# Minibinder variants against a Methylophaga DUF1425 protein

The target is a DUF1425 domain-containing protein from unclassified Methylophaga, possibly one domain of it.

Target sequence: MRNWFYLSPLLLVGCIATTPVKPQLMINALVIENNSLTELHNVKIKVEQTGAYGSCSLVLLGRACSTTFPTKIYQGNPVFLTWEIQGQPRQVGPLYVQNSERIQVGRDAAVVINFQSINDVTVKFRY

Starting minibinder: DDEEVDLDDEDDADLSPEARRLRRALRRYAREHGLKLYRHRRGAYYYYYDPDANGNGYHYYELRQ

In silico complex, binder last:
Amino acid sequence: MRNWFYLSPLLLVGCIATTPVKPQLMINALVIENNSLTELHNVKIKVEQTGAYGSCSLVLLGRACSTTFPTKIYQGNPVFLTWEIQGQPRQVGPLYVQNSERIQVGRDAAVVINFQSINDVTVKFRY
Amino acid sequence: DDEEVDLDDEDDADLSPEARRLRRALRRYAREHGLKLYRHRRGAYYYYYDPDANGNGYHYYELRQ
């Protein structure tokens, strides 16, 4: 009459959909979008403490440049941006990446730098 | 089998006006900086390697924004 029911209760609880690991954001690409009125040169992003960086030498007005980015987990690190407009250097940072989309487990994302104007730049992720 | 873009002669293929503007701007930039410009064989994007750019090296330019 003895069953193994004593051994099963914990396994049944484990079958409930729980998330034992926090979702991780993996980045493997950089996209730089220029919605300003000026050509951008040497646009660079550096992610603090990870050694991750990327750049595009030219971003035409109204267009984008893309490149590869070392595949990294993003942990909320501050980022710094530099660029040039007509030979004049510009810099902003620290910034924190805006994440308006839910993290999609198992999908790699691009970090997207968007220049809405020469002084209005945002950084976000895109799947 | 991507095609290297000739920076000295116009390649007047059947390009849309938007594609022609992009190609012209990239050819000018590549000429000024001594870069080799390439076009993907299906025409979806252009790219070059920039040894002076820190990081990834290859920069890609698509017609679609």
């Amino acid at each position: 009459m003895r069953n193994w029911f004593y051994l099963s209760p914990l396994l049944l609880v484990g079958c409930i959909a729980t998330t034992p690991v926090k979702p991780q954001l993996m980045i493997n690409a950089l996209v730089i979008e220029n919605n300003s009125l000026t050509e951008l040169h040497n646009v660079k992003i550096k992610v603090e403490q990870t050694g991750a960086y990327g750049s595009c030498s030219l971003v035409l007005l109204g267009r984008a440049c893309s490149t590869t980015f070392p595949t990294k987990i993003y942990q909320g690190n501050p980022v710094f941006l530099t660029w040039e407009i007509q030979g004049q250097p510009r810099q902003v940072g620290p910034l924190y990446v805006q994440n308006s989309e839910r993290i999609q487990v198992g999908r790699d994302a691009a970090v997207v730098i968007n220049f809405q104007s020469i002084n209005d730049v945002t950084v976000k992720f895109r799947y | 089998d991507d095609e290297e873009v000739d920076l000295d002669d116009e390649d007047d293929a059947d390009l849309s006006p938007e594609a022609r503007r992009l190609r012209r701007a990239l050819r000018r930039y590549a000429r000024e900086h001594g870069l080799k410009l390439y076009r993907h064989r299906r025409g979806a994007y252009y790219y070059y390697y920039d040894p002076d750019a820190n990081g990834n090296g290859y920069h890609y330019y698509e017609l679609r924004q």

All structures and binding outcomes here are computational predictions, and none has been measured.

## 1. Y29L

Tyr29, in the binder's first helix, hydrogen bonds to target Ser57 and packs against target Leu58. With Y29L, the variant is a much poorer predicted binder than the starting design, and no reliable pose emerges. Leucine is still hydrophobic, but it probably misses the ring's reach and hydroxyl.

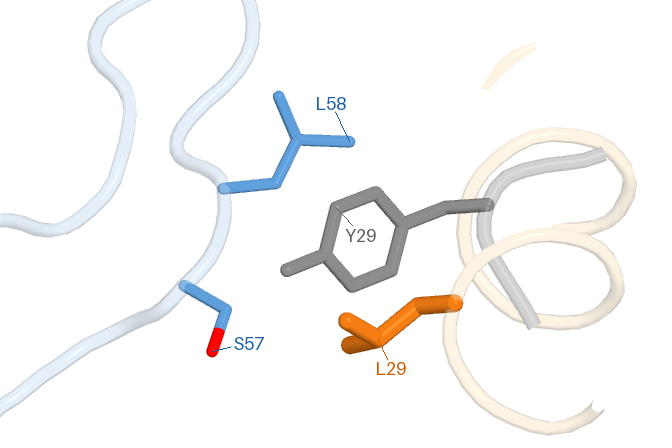
Y29L near Ser57 and Leu58, with the old side chain gray, the new one orange and target residues blue. Dashes in these pictures mark polar contacts in a single prediction; a bond that most other predictions lack is treated as absent in the text.

## 2. H59F

His59, in the binder's second strand, hydrogen bonds to the target backbone at Ser55 and Ser57 and to the Ser57 side chain, while packing against Cys56, Ser57 and Cys65. H59F gives a far poorer predicted binder than the current lead, still the starting design. The complex is uncertain, but phenylalanine cannot supply those hydrogen bonds, which likely matter more than a ring.

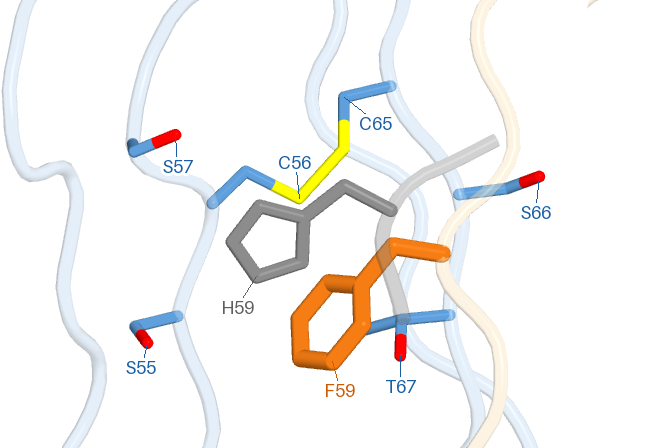
H59F among target Ser55, Cys56, Ser57 and Cys65.

## 3. Y58I

Binder Tyr58, also in the second strand, uses its backbone to hydrogen bond to target Thr67. The Y58I variant is a much poorer predicted binder and has no dependable pose. Isoleucine has the same backbone groups, so the contact does not explain the loss.

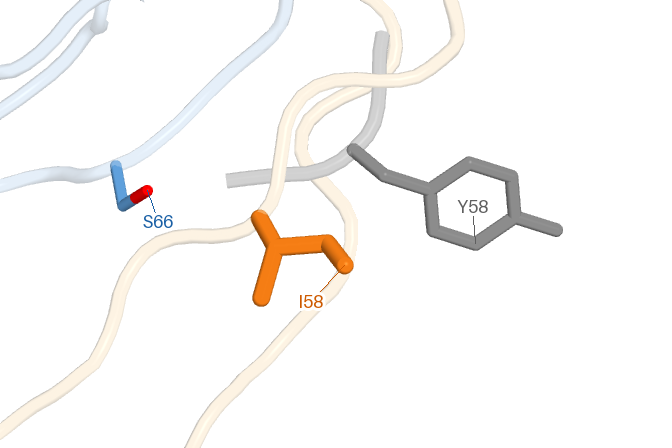
Y58I beside target Ser66.

## 4. E18Y + A25V

Both changes fall in the first helix, where the backbone of Glu18 hydrogen bonds to target Arg63 and Ala25 rests against target Leu60. Together they make a far poorer predicted binder, with no trustworthy placement. Losing a negative charge near arginine could hurt, as could crowding Leu60, but the effects cannot be separated.

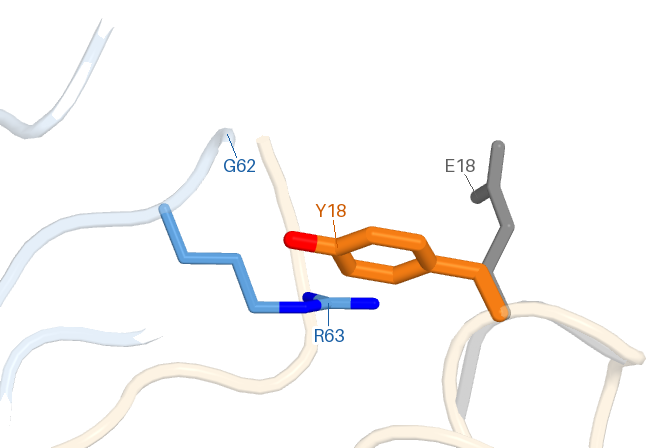
E18Y near target Gly62 and Arg63, overlaid on the lead's pose.

## 5. L26R

Leu26, in the same helix, only grazes target Leu58 and Leu60. L26R is a poorer predicted binder than the current lead. The binder adopts a different pose, in which Arg26 forms a salt bridge with target Asp120. A charge may be ill suited to the original spot beside two leucines, and the new pairing apparently does not compensate.

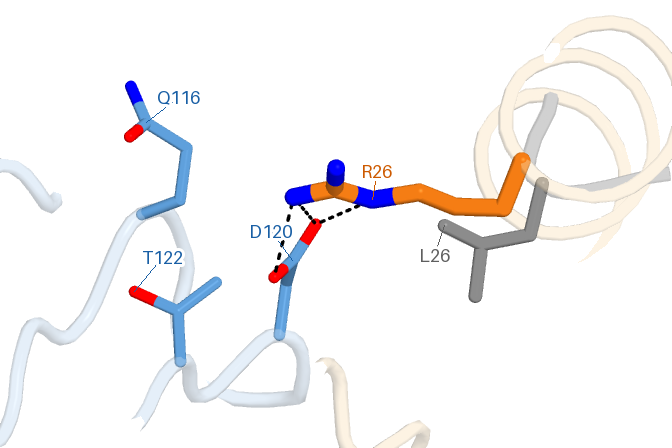
L26R near target Gln116, Asp120 and Thr122, with the earlier binder overlaid on the variant's pose.

## 6. Y61D

Tyr61, in the binder's second strand, hydrogen bonds to the backbone of target Leu58 and packs against Leu58 and Cys65. Y61D leaves a much poorer predicted binder that cannot be docked with confidence. Aspartate is probably too short for that bond, and it brings charge to a nonpolar patch.

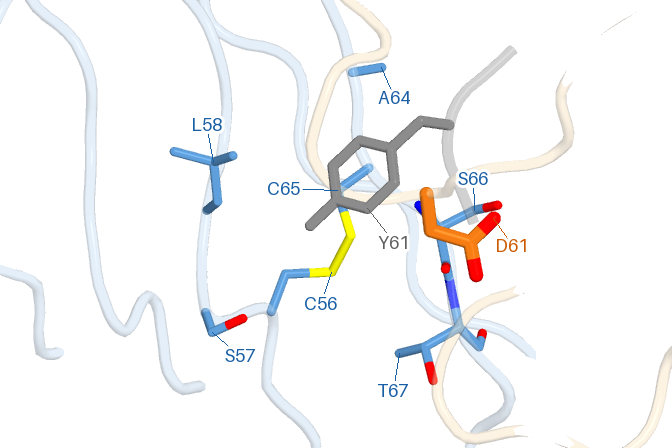
Y61D near target Ser57, Leu58 and Cys65, overlaid on the lead's pose.

## 7. D50Y + N56S

These binder loop residues both make hydrogen bonds, Asp50 to target Ser57 and Asn56 to the backbone of target Thr68. The double variant is a far poorer predicted binder, and its position is unresolved. Tyrosine may be too bulky to replace aspartate, or serine too short to replace asparagine.

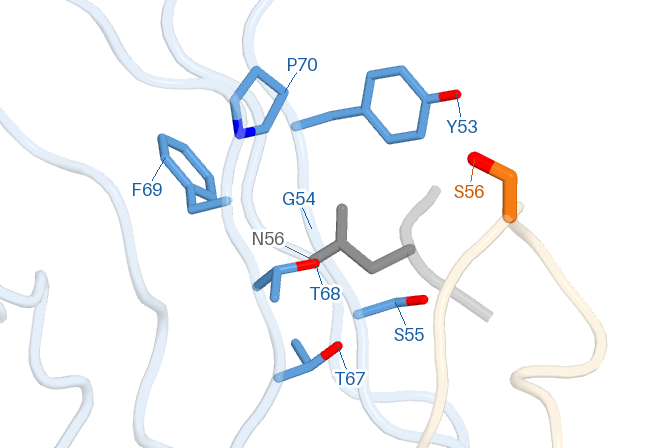
N56S near target Tyr53, Thr67 and Thr68, overlaid on the lead's pose.

## 8. Y48S + N54K

Tyr48, in the binder's first strand, hydrogen bonds to target Ser57, while loop residue Asn54 lies against target Tyr53. A much poorer predicted binder results, with no credible pose. Serine gives up a large aromatic side chain and lysine adds length and charge to the loop, so either could be responsible.

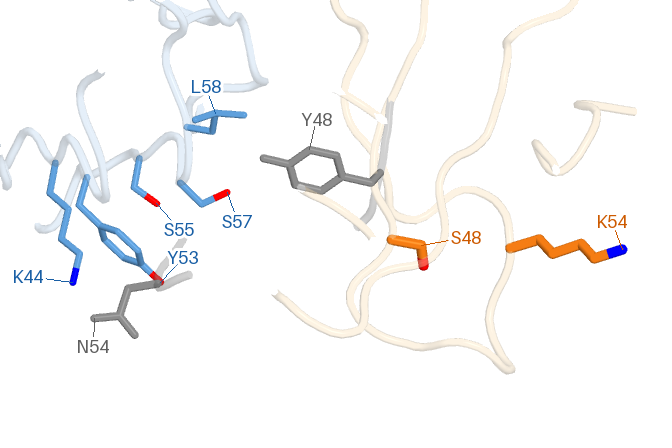
Y48S + N54K near target Tyr53, Ser55, Ser57 and Leu58, overlaid on the lead's pose.

## 9. Y48F

This change removes only the hydroxyl with which binder Tyr48 bonds to target Ser57. Y48F is a far poorer predicted binder and lacks a reliable pose. A plausible reading is that phenylalanine surrenders the bond without offering extra surface in return.

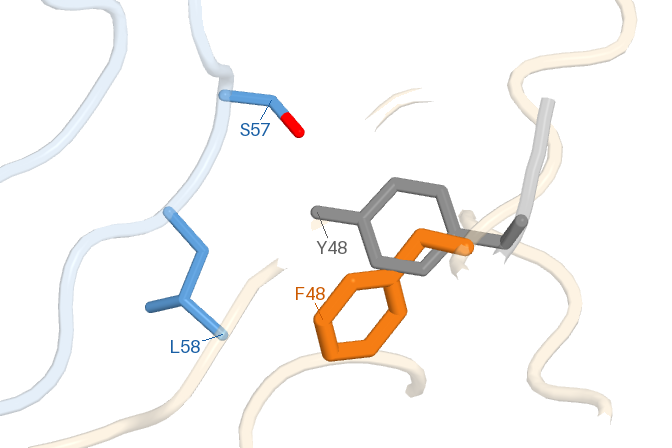
Y48F beside target Ser57 and Leu58, overlaid on the lead's pose.

## 10. L26F

Phenylalanine replaces the helix's Leu26, which makes only light contact with target Leu58 and Leu60. The result is a much poorer predicted binder, without a convincing complex. Since arginine also fares badly here, the position may have little room for larger side chains, even hydrophobic ones.

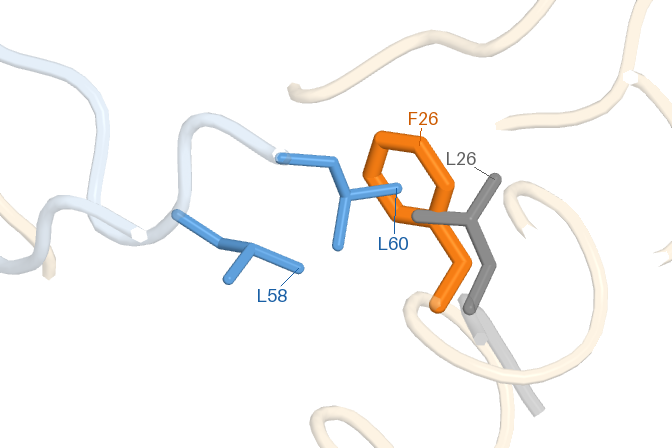
L26F beside target Leu58 and Leu60, overlaid on the lead's pose.

## 11. Y60F

Binder Tyr60, in the second strand, pairs backbone to backbone with target Ser66 and packs against it. Y60F is about as good a predicted binder as the current lead and is not carried forward. The backbone bond survives, the packing drops away, and binder Glu18 gains a salt bridge to target Arg63. The hydroxyl seems dispensable here.

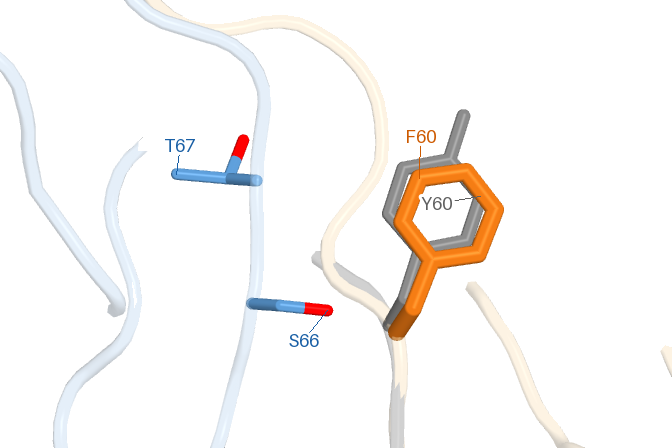
Y60F beside target Ser66 and Thr67.

## 12. A25Y

The small helix residue Ala25 sits against target Leu60. With tyrosine in its place, the variant is a far poorer predicted binder and finds no dependable pose. The helix may approach the target too closely to fit a ring, consistent with the earlier variant containing A25V.

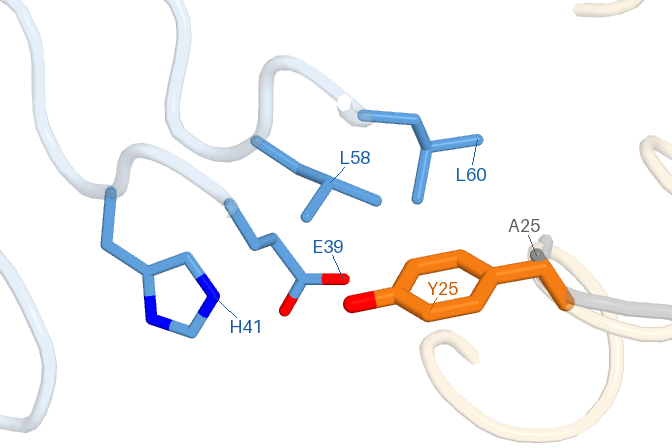
A25Y near target His41, Leu58 and Leu60, overlaid on the lead's pose.

## 13. L22W + Y29S

In the first helix, Leu22 packs against target Arg63, and Tyr29 contacts target Ser57 and Leu58. This pair yields a much poorer predicted binder whose placement is uncertain. Losing Tyr29 could be enough, judging by Y29L, so the effect of tryptophan is unknown.

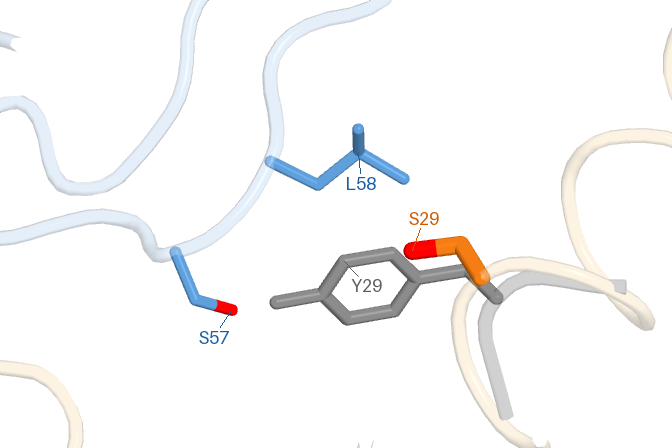
Y29S beside target Ser57 and Leu58, overlaid on the lead's pose.

## 14. H59N

Asparagine replaces binder His59, which hydrogen bonds to target Ser55 and Ser57 and packs against Cys56, Ser57 and Cys65. H59N is a better predicted binder and becomes the current lead.

Asn59 keeps the hydrogen bonds and the packing on both cysteines, giving up only the packing on Ser57. Elsewhere, binder Glu18 now packs against target Arg63 and forms a salt bridge with it. Read alongside H59F, this suggests that the site needs hydrogen bonding groups, which a compact amide may present more comfortably than a ring. The salt bridge alone is an unlikely explanation, since it also appears with Y60F.

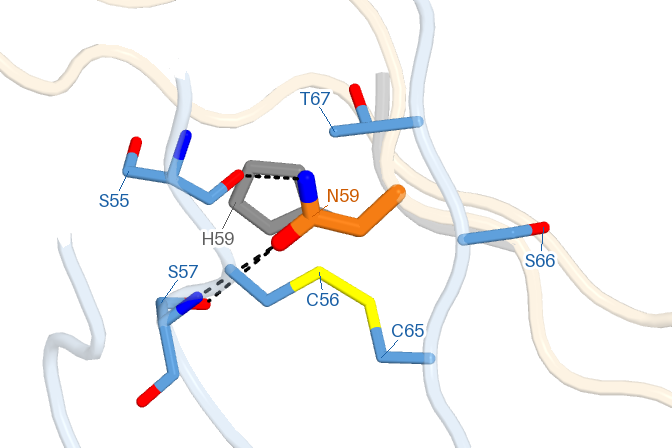
H59N among target Ser55, Cys56, Ser57 and Cys65.

## 15. Y48W + N54G

In the current lead, binder Tyr48 hydrogen bonds to target Ser57, and binder Asn54 only brushes target Tyr53. Changing both produces a better predicted binder, and this variant takes over as the current lead, with H59N retained.

Trp48 packs against target Leu58 instead of bonding to Ser57. In the binder loop, the Gly54 backbone hydrogen bonds to target Ser55, Gly55 pairs with the backbone of target Tyr53, and Asn56 packs against target Thr68. Binder Tyr29 loses its bond to the Ser57 side chain but has one to that residue's backbone. Tryptophan's broad ring may repay the lost hydroxyl in a way phenylalanine cannot, and glycine's flexibility may let the loop settle against the target strand. Neither change is tested alone, so the credit belongs to the pair.

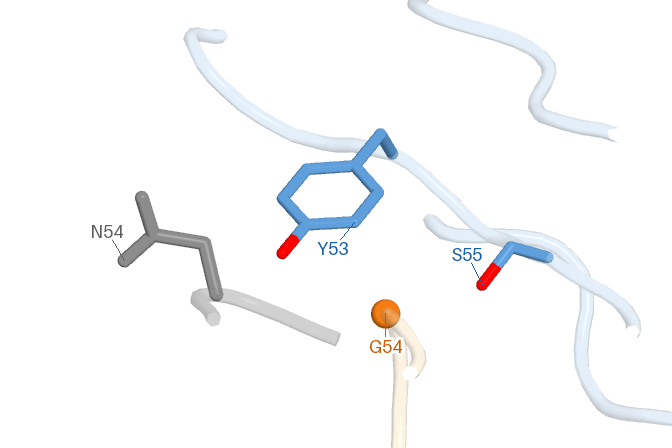
N54G near target Tyr53 and Ser55, with the earlier binder overlaid on the variant's pose.

## 16. Y29R

Binder Tyr29 now hydrogen bonds to the backbone of target Ser57 and packs against Ser57 and Leu58. Against the current lead, Y29R is a much poorer predicted binder, with no trustworthy pose. Arginine can donate hydrogen bonds, but its flexible, charged chain probably cannot reproduce the ring's packing.

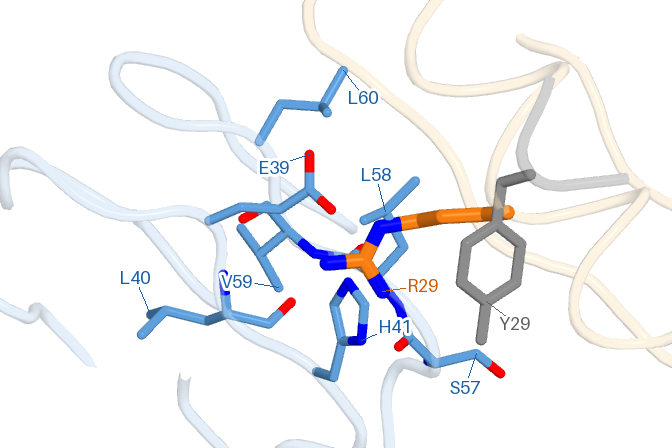
Y29R near target His41, Ser57 and Leu58, overlaid on the lead's pose.

## 17. Y61D

Y61D is now made in the current lead, where binder Tyr61 still bonds to the target Leu58 backbone and packs against Leu58 and Cys65. Once more it gives a far poorer predicted binder and an unresolved complex. The contacts gained elsewhere apparently cannot cover for this tyrosine.

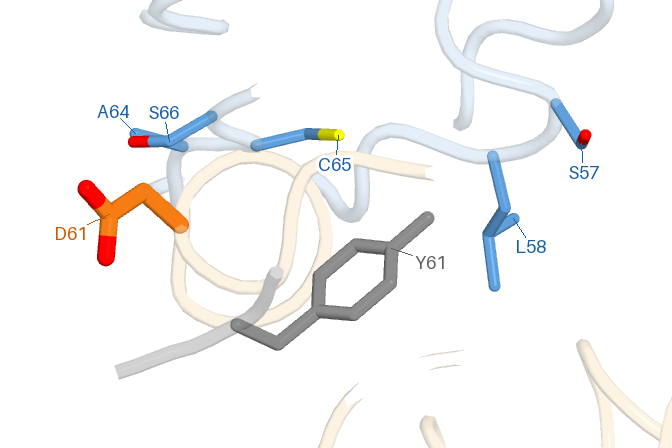
Y61D near target Ser57, Leu58 and Cys65, overlaid on the lead's pose.

## 18. Y29Q + L63I

Binder Tyr29 lies against target Ser57 and Leu58, and the backbone of binder Leu63, in a loop, hydrogen bonds to target Arg63. The variant is a much poorer predicted binder and cannot be placed reliably. Glutamine's lack of a ring is a likely cause, though isoleucine may contribute.

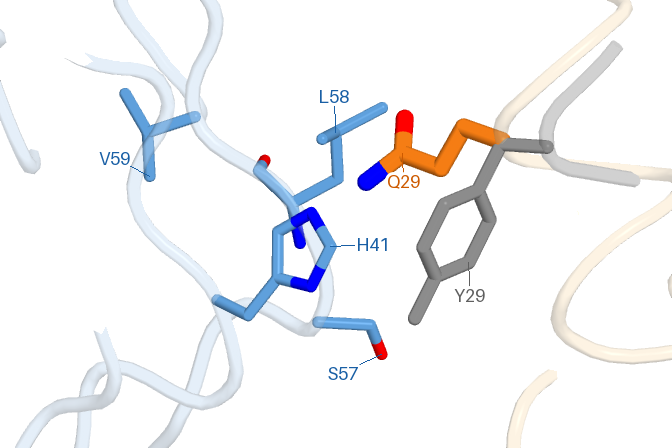
Y29Q near target His41, Ser57 and Leu58, overlaid on the lead's pose.

## 19. Y29W + N56L

These changes replace binder Tyr29, with its contacts to target Ser57 and Leu58, and binder Asn56, which packs against target Thr68. They make a far poorer predicted binder, again without a credible pose. Tryptophan may not match tyrosine's shape and hydroxyl position, or leucine may disturb the loop.

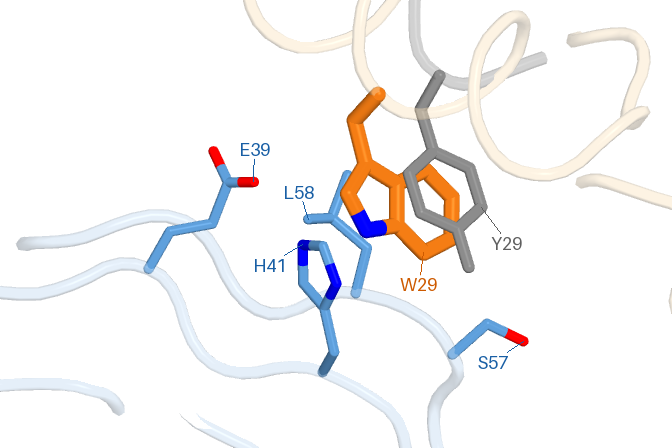
Y29W near target His41, Ser57 and Leu58, overlaid on the lead's pose.

## The best design and what the target favors

The best design is variant 15, carrying Y48W + N54G + H59N. It is a far better predicted binder than the starting design, and its interface is modelled with confidence.

Final minibinder: DDEEVDLDDEDDADLSPEARRLRRALRRYAREHGLKLYRHRRGAYYYWYDPDAGGNGYNYYELRQ

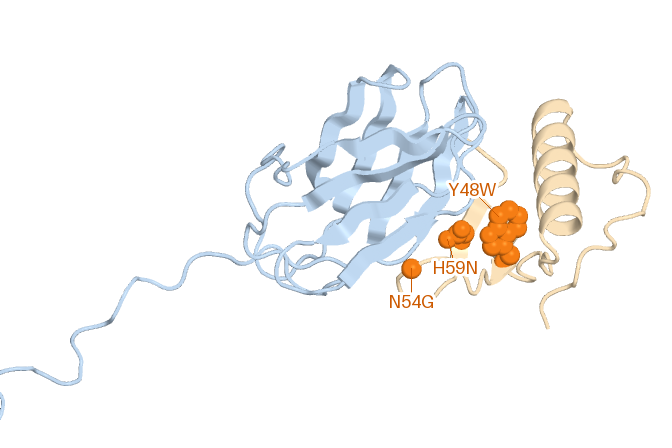
The final complex, with the target pale blue, the binder pale orange and the changed side chains as orange spheres.

The predictions favor a binder that lays its backbone along the target's strands. Binder Tyr58 and Tyr60 use backbone groups to bond to target Thr67 and Ser66, and Gly54 and Gly55 do likewise with Ser55 and Tyr53. Position 60 tolerates phenylalanine, whereas position 58 does not tolerate isoleucine.

Around target Ser55 to Ser57, the predictions favor compact polar groups, above all asparagine at binder position 59, with Asp50 also bonding to Ser57. Target Leu58 is best served by aromatic rings: tyrosines at binder positions 29 and 61, which both pack and hydrogen bond, and tryptophan at 48, supported only in combination with Gly54. Farther along, the small binder Ala25 fits against target Leu60, while binder Glu18, Leu22, Leu63 and Gln65 gather around target Arg63.

The models argue against replacing binder Tyr29, putting a short acid at 61 or phenylalanine at 48 or 59, and adding bulk at helix positions 25 and 26.